Target, an HxlR family transcriptional regulator: MEFVADCRLRMATDLFTHVWDPVVLAALTAGPQRRRALRVNIGGISDKSLTEALERLVGSGLVHRRSYAEAPPRVDYALTALGRTFADGPMRALADWVVQHGDDLIEAEEAP

Starting nanobody, numbered sequentially along its chain: EVQLVESGGGLVQAGGSLRLSCVASGITIGNRIMAWYRQPPGNERDWVATINLVETNYADSVKGRFTVSRDNAKNTLYLQMNSLEPEDTATYYCWDANVLIWGQGTLVTVSS

Structure prediction before any mutation:
């Protein structure tokens, strides 16, 4: 059995294949948000990229799209229970590491 | 170091008001997606309110009674809580979605 075929870390990091997916997840850790709020607050993301990220995250079960029968109709996006566990565990651990060591990474990248 | 420090909690009579503060250090809170959560004794953390660049949003149980705001000059997030009920008794936490961190919490006890 090859290491790469059984590597559980590889399975976990597949969720980060698309750069915008973890950013959208992070934004939704602050509670339910409408698409327009995500588009404005994330910044730098195109409408196409946001749509694709939301579709992937809904399809993977980390985010659910909520529809409200109101006039006018209202839609928002929220973390599922699974999405919350991913945010509270792996994503928080990565964010903690970046907070502690991010300047070291930026400095290394900028070094001549 | 990045920190969020909540304050303003305490004992208050039903029908009363409190204003919670969350002072950030190591980050600037302007243009961030931030939230208030609360954890009633023996229960999970529940979403209370979100503030972003577009709007504020509230859990149904607090809508009309609670107001989230921020003061960028003081680097502080606020939660104004009016018409408090015993069911509002909880430890209140602020959350920053950009760095995925919690504050230490501040206890609010509402007596009947």
């Amino acid at each position: 059995m090859e290491f790469v075929a059984d590597c559980r870390l590889r399975m976990a990091t597949d969720l980060f294949t698309h750069v915008w997916d973890p950013v959208v997840l992070a934004a939704l850790t602050a509670g339910p948000q409408r698409r327009r709020a995500l588009r404005v607050n994330i910044g730098g993301i195109s409408d196409k990229s946001l749509t694709e990220a939301l579709e992937r995250l809904v399809g993977s079960g980390l985010v659910h799209r909520r529809s409200y029968a109101e006039a006018p109709p209202r839609v928002d996006y929220a973390l599922t229970a699974l999405g919350r566990t991913f945010a509270d565990g792996p994503m928080r651990a990565l964010a903690d590491w970046v907070v502690q060591h991010g300047d070291d990474l930026i400095e290394a990248e900028e070094a001549p | 170091e990045v920190q969020l420090v909540e304050s303003g909690g305490g004992l208050v009579q039903a029908g009363g008001s409190l204003r919670l503060s969350c002072v950030a250090s190591g980050i600037t809170i302007g243009n961030r997606i931030m939230a208030w959560y609360r954890q009633p004794p023996g229960n999970e953390r529940d979403w209370v309110a979100t503030i972003n660049l577009v709007e504020t949003n509230y859990a149904d149980s607090v809508k009309g009674r609670f107001t989230v705001s921020r003061d960028n000059a003081k680097n502080t997030l606020y939660l104004q809580m009016n018409s408090l009920e015993p069911e509002d008794t909880a430890t209140y936490y602020c959350w920053d979605a950009n760095v995925l961190i919690w504050g230490q919490g501040t206890l609010v006890t509402v007596s009947s």

All structures and binding outcomes here are computed, not measured.

## Positions 50 and 95

Q: The binder's Thr50 (CDR2) and Trp95 (CDR3) both touch target Ala30, hydrogen-bonding to Ala30 and Thr29 respectively; Trp95 also rests against Thr29 and Arg92. What follows from Thr50 to Phe with Trp95 to Leu?

A: The variant ranks worse than the starting design. Phe50 covers target Ala30 through Gln33, but Leu95 touches only Thr29. Neither new side chain can hydrogen-bond, which may explain the loss.

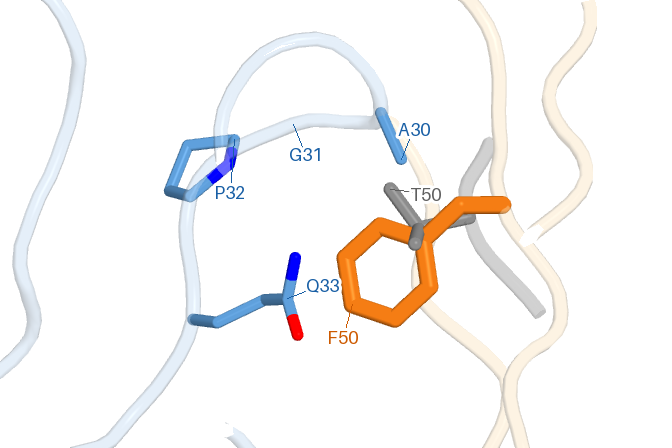
Thr50 to Phe beside target Ala30 through Gln33, with the old side chain gray, the new one orange and target residues blue. Dashes in these pictures mark polar contacts in a single prediction; the text follows the consensus of the predictions, so the two can differ.

## Positions 99 and 100

Q: In CDR3, Val99 grazes target Ala95, while Leu100 nestles against Ala26, Met91, Arg92 and Ala95. How does Val99 to Ala with Leu100 to Gly fare?

A: Predicted affinity is far lower, and no reliable binding position emerges. Losing the leucine's hydrophobic contact is a plausible cause, though either replacement could contribute.

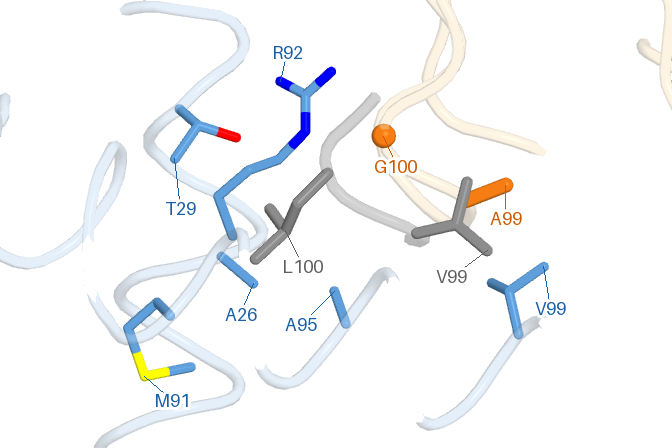
Val99 to Ala and Leu100 to Gly near target Ala26, Met91, Arg92 and Ala95.

## Positions 50 and 97

Q: Thr50 hydrogen-bonds to the backbone of target Ala30, and CDR3's Ala97 brushes Ala26, Ala27, Thr29 and Ala30. What about Thr50 to Ser with Ala97 to Lys?

A: This variant ranks far lower and cannot be placed confidently on the target. A long, charged lysine may fit poorly against this alanine-rich helix, but its effect is not separated from the serine's.

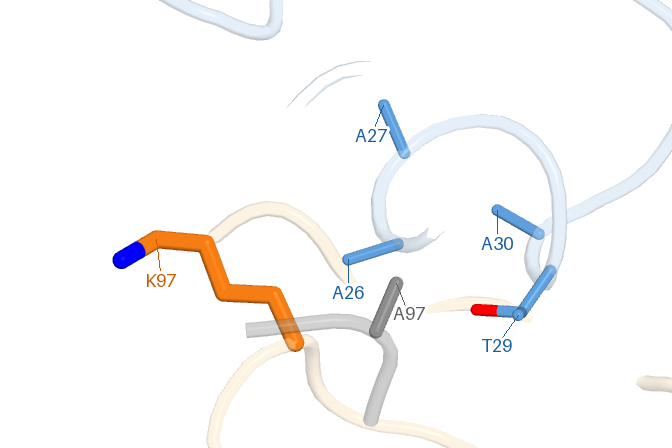
Ala97 to Lys beside target Ala26, Ala27, Thr29 and Ala30.

## Position 52

Q: Asn52 in CDR2 hydrogen-bonds to target Gln33 and Asn41. What does Asn52 to Gly do?

A: It ranks higher and becomes the best design so far. Gly52 only skims Asn41, while the binder's Glu55 gains contact with target Ala37. Removing the side chain may let CDR2 settle more comfortably, outweighing the lost bonds.

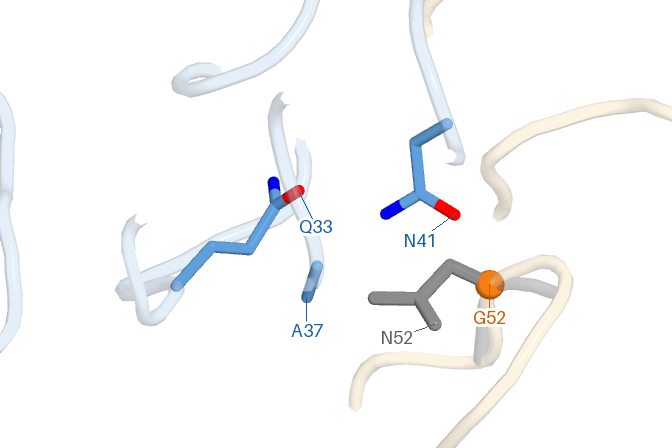
Asn52 to Gly near target Gln33, Ala37 and Asn41.

## Position 50

Q: Thr50 touches only target Ala30. With Gly52 in place, how does Thr50 to Trp compare?

A: Predicted affinity is higher, so Trp50 is kept. It spreads over target Ala30, Gly31, Gln33 and Ala37 and hydrogen-bonds to the Pro32 backbone, although the binder's Leu53 loses its packing against Val40 and Asn41. A broad ring carrying a hydrogen-bond donor seems to suit this loop.

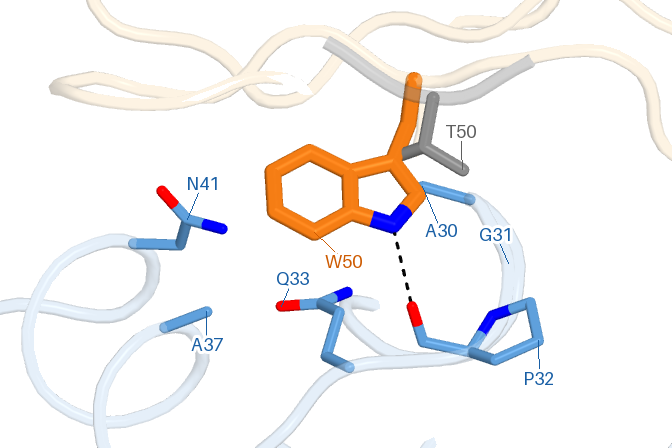
Thr50 to Trp against target Ala30 through Gln33, Ala37 and Asn41.

## Position 100

Q: Leu100 lies against target Ala26, Met91 and Ala95, its backbone bonded to Arg92. What happens with Leu100 to His?

A: The variant ranks below the best design so far. His100 retains Ala26 and Ala95 but loses Met91 and the Arg92 bond. Histidine is probably too polar for this largely hydrophobic patch.

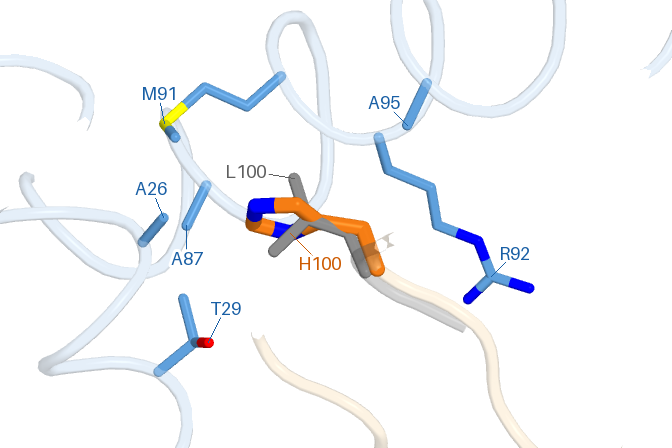
Leu100 to His among target Ala26, Met91, Arg92 and Ala95.

## Positions 53 and 57

Q: In CDR2, Leu53's backbone hydrogen-bonds to target Asn41, and Asn57 bonds to the backbone of Pro32. How does Leu53 to Pro with Asn57 to Asp perform?

A: The pair ranks better, and both are carried forward. Pro53 fits against Val40 and Asn41, Trp50 now reaches Asn41, and Asp57 is left just grazing Pro32. Proline may stiffen the loop in a useful shape, but neither replacement can be credited alone.

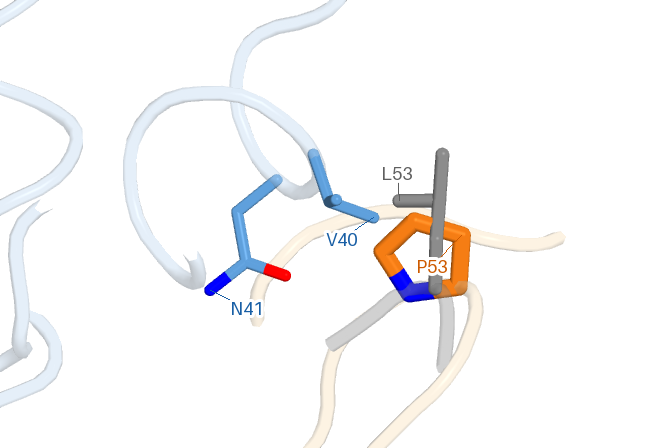
Leu53 to Pro beside target Val40 and Asn41.

## Position 101

Q: CDR3's Ile101 leans on target Arg92. Does Ile101 to Leu matter?

A: The ranking is about the same, and Ile101 stays. Leu101 hardly reaches Arg92, but the binder's Trp95 picks up contact with that arginine, perhaps compensating.

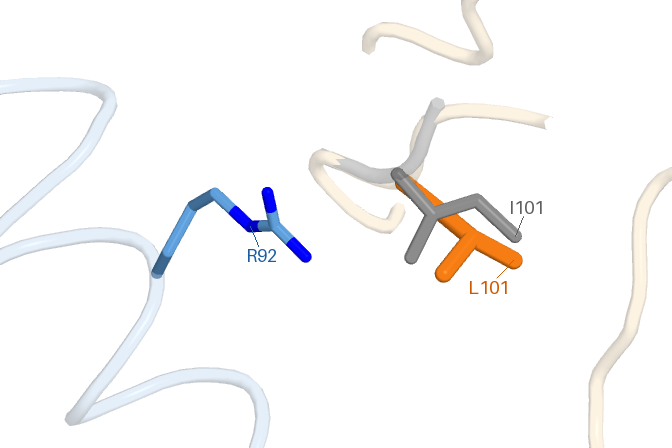
Ile101 to Leu beside target Arg92.

## Position 97

Q: Ala97 sits lightly against target Ala26, Thr29 and Ala30. What comes of Ala97 to Leu?

A: Predicted affinity is lower. Leu97 presses on Ala26, and Trp95 gains contact with Ala26 and Ala30 but loses its hydrogen bonds to Thr29. The extra bulk probably nudges the tryptophan out of place.

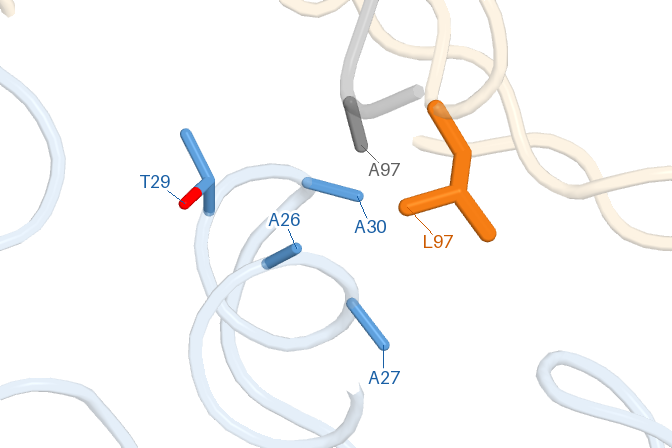
Ala97 to Leu facing target Ala26, Ala27, Thr29 and Ala30.

## Position 100 again

Q: Leu100 now contacts target Ala26, Met91 and Arg92. How does Leu100 to Phe rank?

A: It comes out roughly level, so leucine remains. Phe100 keeps those contacts and the backbone bond to Arg92, adding Ala87 and Ala95. The patch apparently accepts either hydrophobic side chain without rewarding extra size.

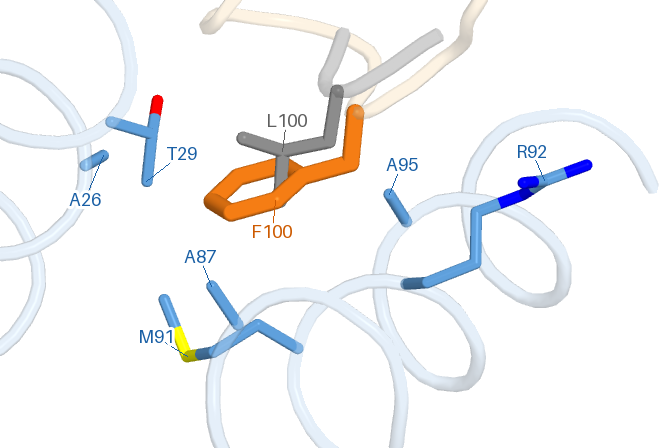
Leu100 to Phe among target Ala26, Ala87, Met91, Arg92 and Ala95.

## Position 98

Q: Asn98 in CDR3 has no consistent contact with the target. What is the effect of Asn98 to Leu?

A: Predicted affinity is essentially unchanged, and Asn98 stays. Leucine makes no lasting contact either, which probably explains the indifference.

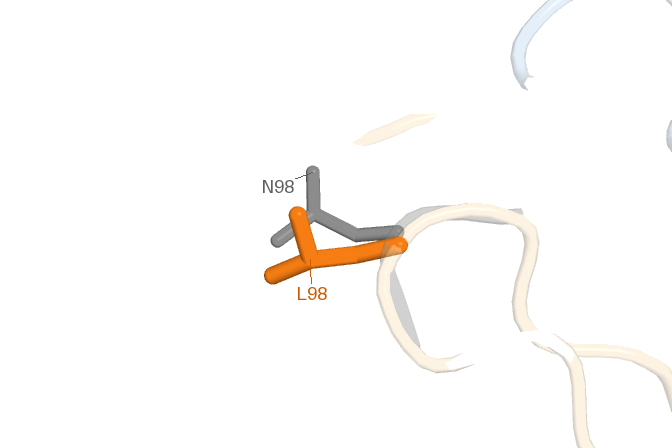
Asn98 to Leu, with no target residue close enough to draw.

## Position 33

Q: Ile33 in CDR1 rests on target Ala30 and Asn41. What does Ile33 to Phe bring?

A: It ranks far worse. Phe33 adds contacts with Ala27 and Gln33, but Trp95 loses its bond to the Thr29 backbone, framework Tyr37 loses its bond to Arg84, and Trp50 leaves Gly31. The ring seems too large, disturbing the surrounding interface.

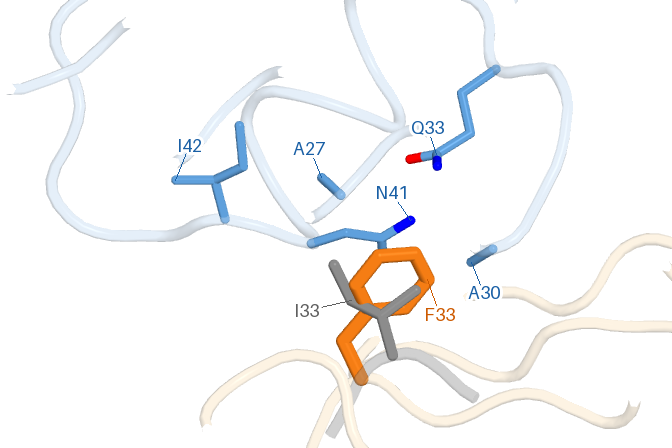
Ile33 to Phe near target Ala27, Ala30, Gln33 and Asn41.

## Another replacement at position 100

Q: Leu100 still sits against target Ala26, Met91 and Arg92. What about Leu100 to Asp?

A: Predicted affinity is much lower, with no dependable binding arrangement. Although Arg92 offers a positive partner, burying a charge in this hydrophobic patch is probably costly, and target Asp88 nearby could repel it.

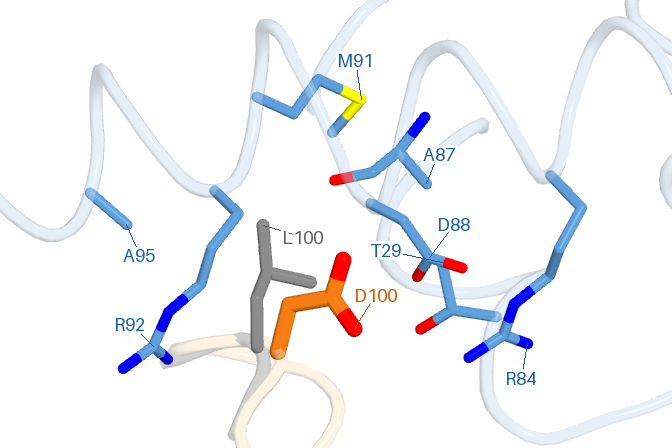
Leu100 to Asp, laid onto the earlier design's pose, near target Asp88, Met91 and Arg92.

## Position 55

Q: Glu55 in CDR2 forms a salt bridge with target Arg34. How does Glu55 to Asp fare?

A: It ranks about equally, and Glu55 is retained. The shorter aspartate holds no stable contact, suggesting that the salt bridge contributes little.

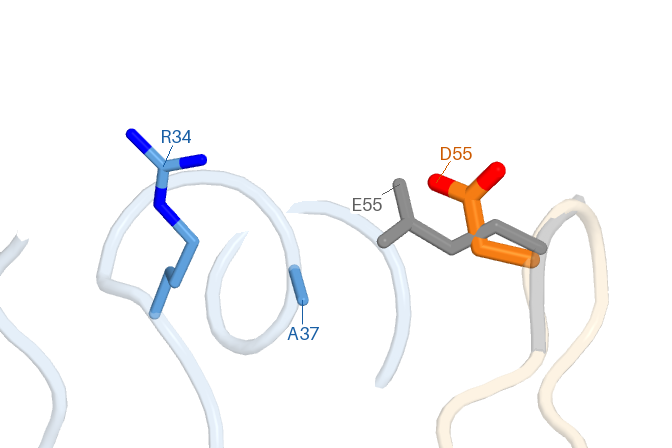
Glu55 to Asp near target Arg34 and Ala37.

## Positions 33 and 52

Q: Ile33 touches target Ala30 and Asn41, and Gly52 skims Asn41. What results from Ile33 to Thr with Gly52 to Ser?

A: The variant ranks lower. Ser52 hydrogen-bonds to Asn41, but Thr33 scarcely reaches Ala30 or Asn41, and Pro53 loses contact with Asn41. Lost packing may outweigh the new bond, with either replacement possibly responsible.

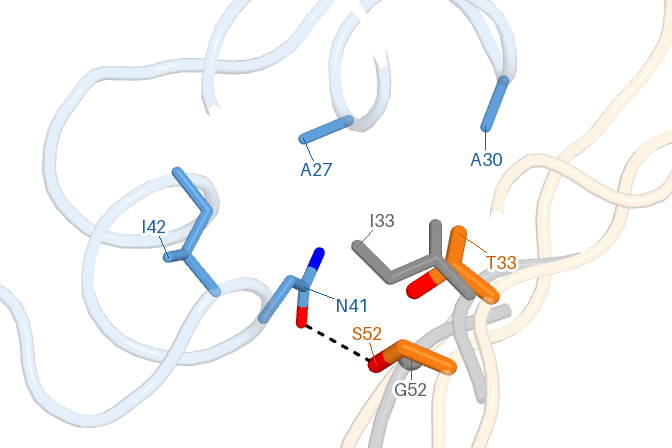
Ile33 to Thr and Gly52 to Ser near target Ala27, Ala30 and Asn41.

## Positions 50 and 53

Q: Trp50 spans the target's Gly31 to Gln33 loop and its flanking helices, while Pro53 meets Val40 and Asn41. What happens with Trp50 to Thr and Pro53 to Leu, the starting residues?

A: Predicted affinity is lower. Leu53 touches Val40 and Asn41 and regains its backbone bond, but Thr50 reaches only Ala30. Losing the tryptophan's coverage is a likely cause, consistent with its earlier gain alone.

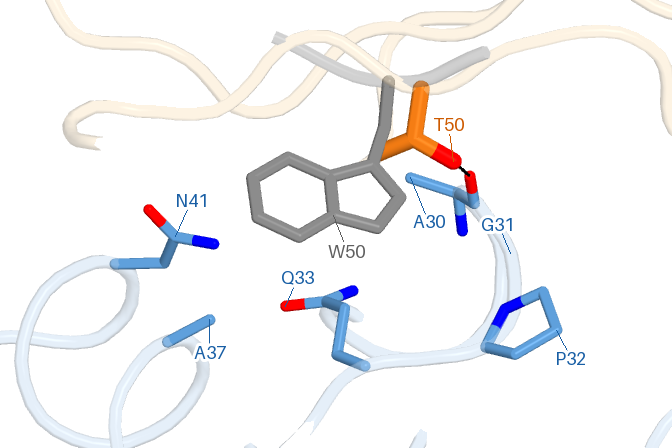
Trp50 to Thr beside target Ala30 through Gln33, Ala37 and Asn41.

## The resulting design

The best design overall carries Thr50 to Trp, Asn52 to Gly, Leu53 to Pro and Asn57 to Asp. It ranks far higher than the start, with a confidently predicted interface.

Final sequence: EVQLVESGGGLVQAGGSLRLSCVASGITIGNRIMAWYRQPPGNERDWVAWIGPVETDYADSVKGRFTVSRDNAKNTLYLQMNSLEPEDTATYYCWDANVLIWGQGTLVTVSS

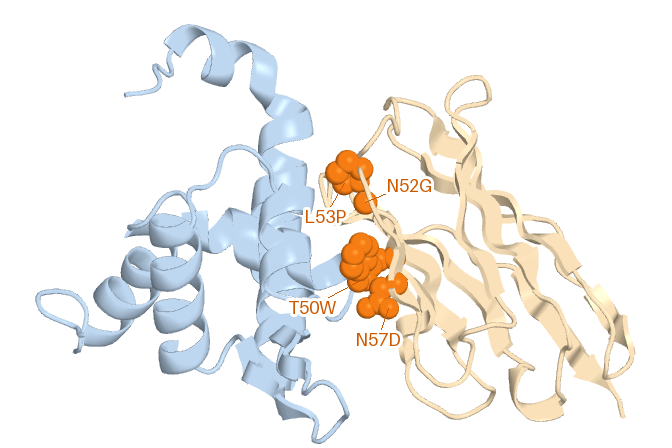
The final complex, with the target pale blue, the binder pale orange and side chains differing from the start as orange spheres.

## What this target wants

The predictions favor close packing around target Thr29 through Gln33. Binder Trp50 covers the loop there, Ile33 supplies a medium-sized hydrophobic side chain, and Trp95 hydrogen-bonds to Thr29. Framework Tyr37 and Trp47, never varied, add bonds to the target backbone. Near target Asn41, glycine is favored at binder position 52, and Pro53 is favored as tested, together with Asp57.

Against target Ala26, Met91 and Arg92, the predictions favor leucine or phenylalanine at binder position 100, with Ala97 kept small. Positions 55, 98 and 101 tolerate the replacements tried. They disfavor polar or charged side chains at 100 and extra bulk at 33 or 97, where added contacts come at the expense of Trp95's hydrogen bonding.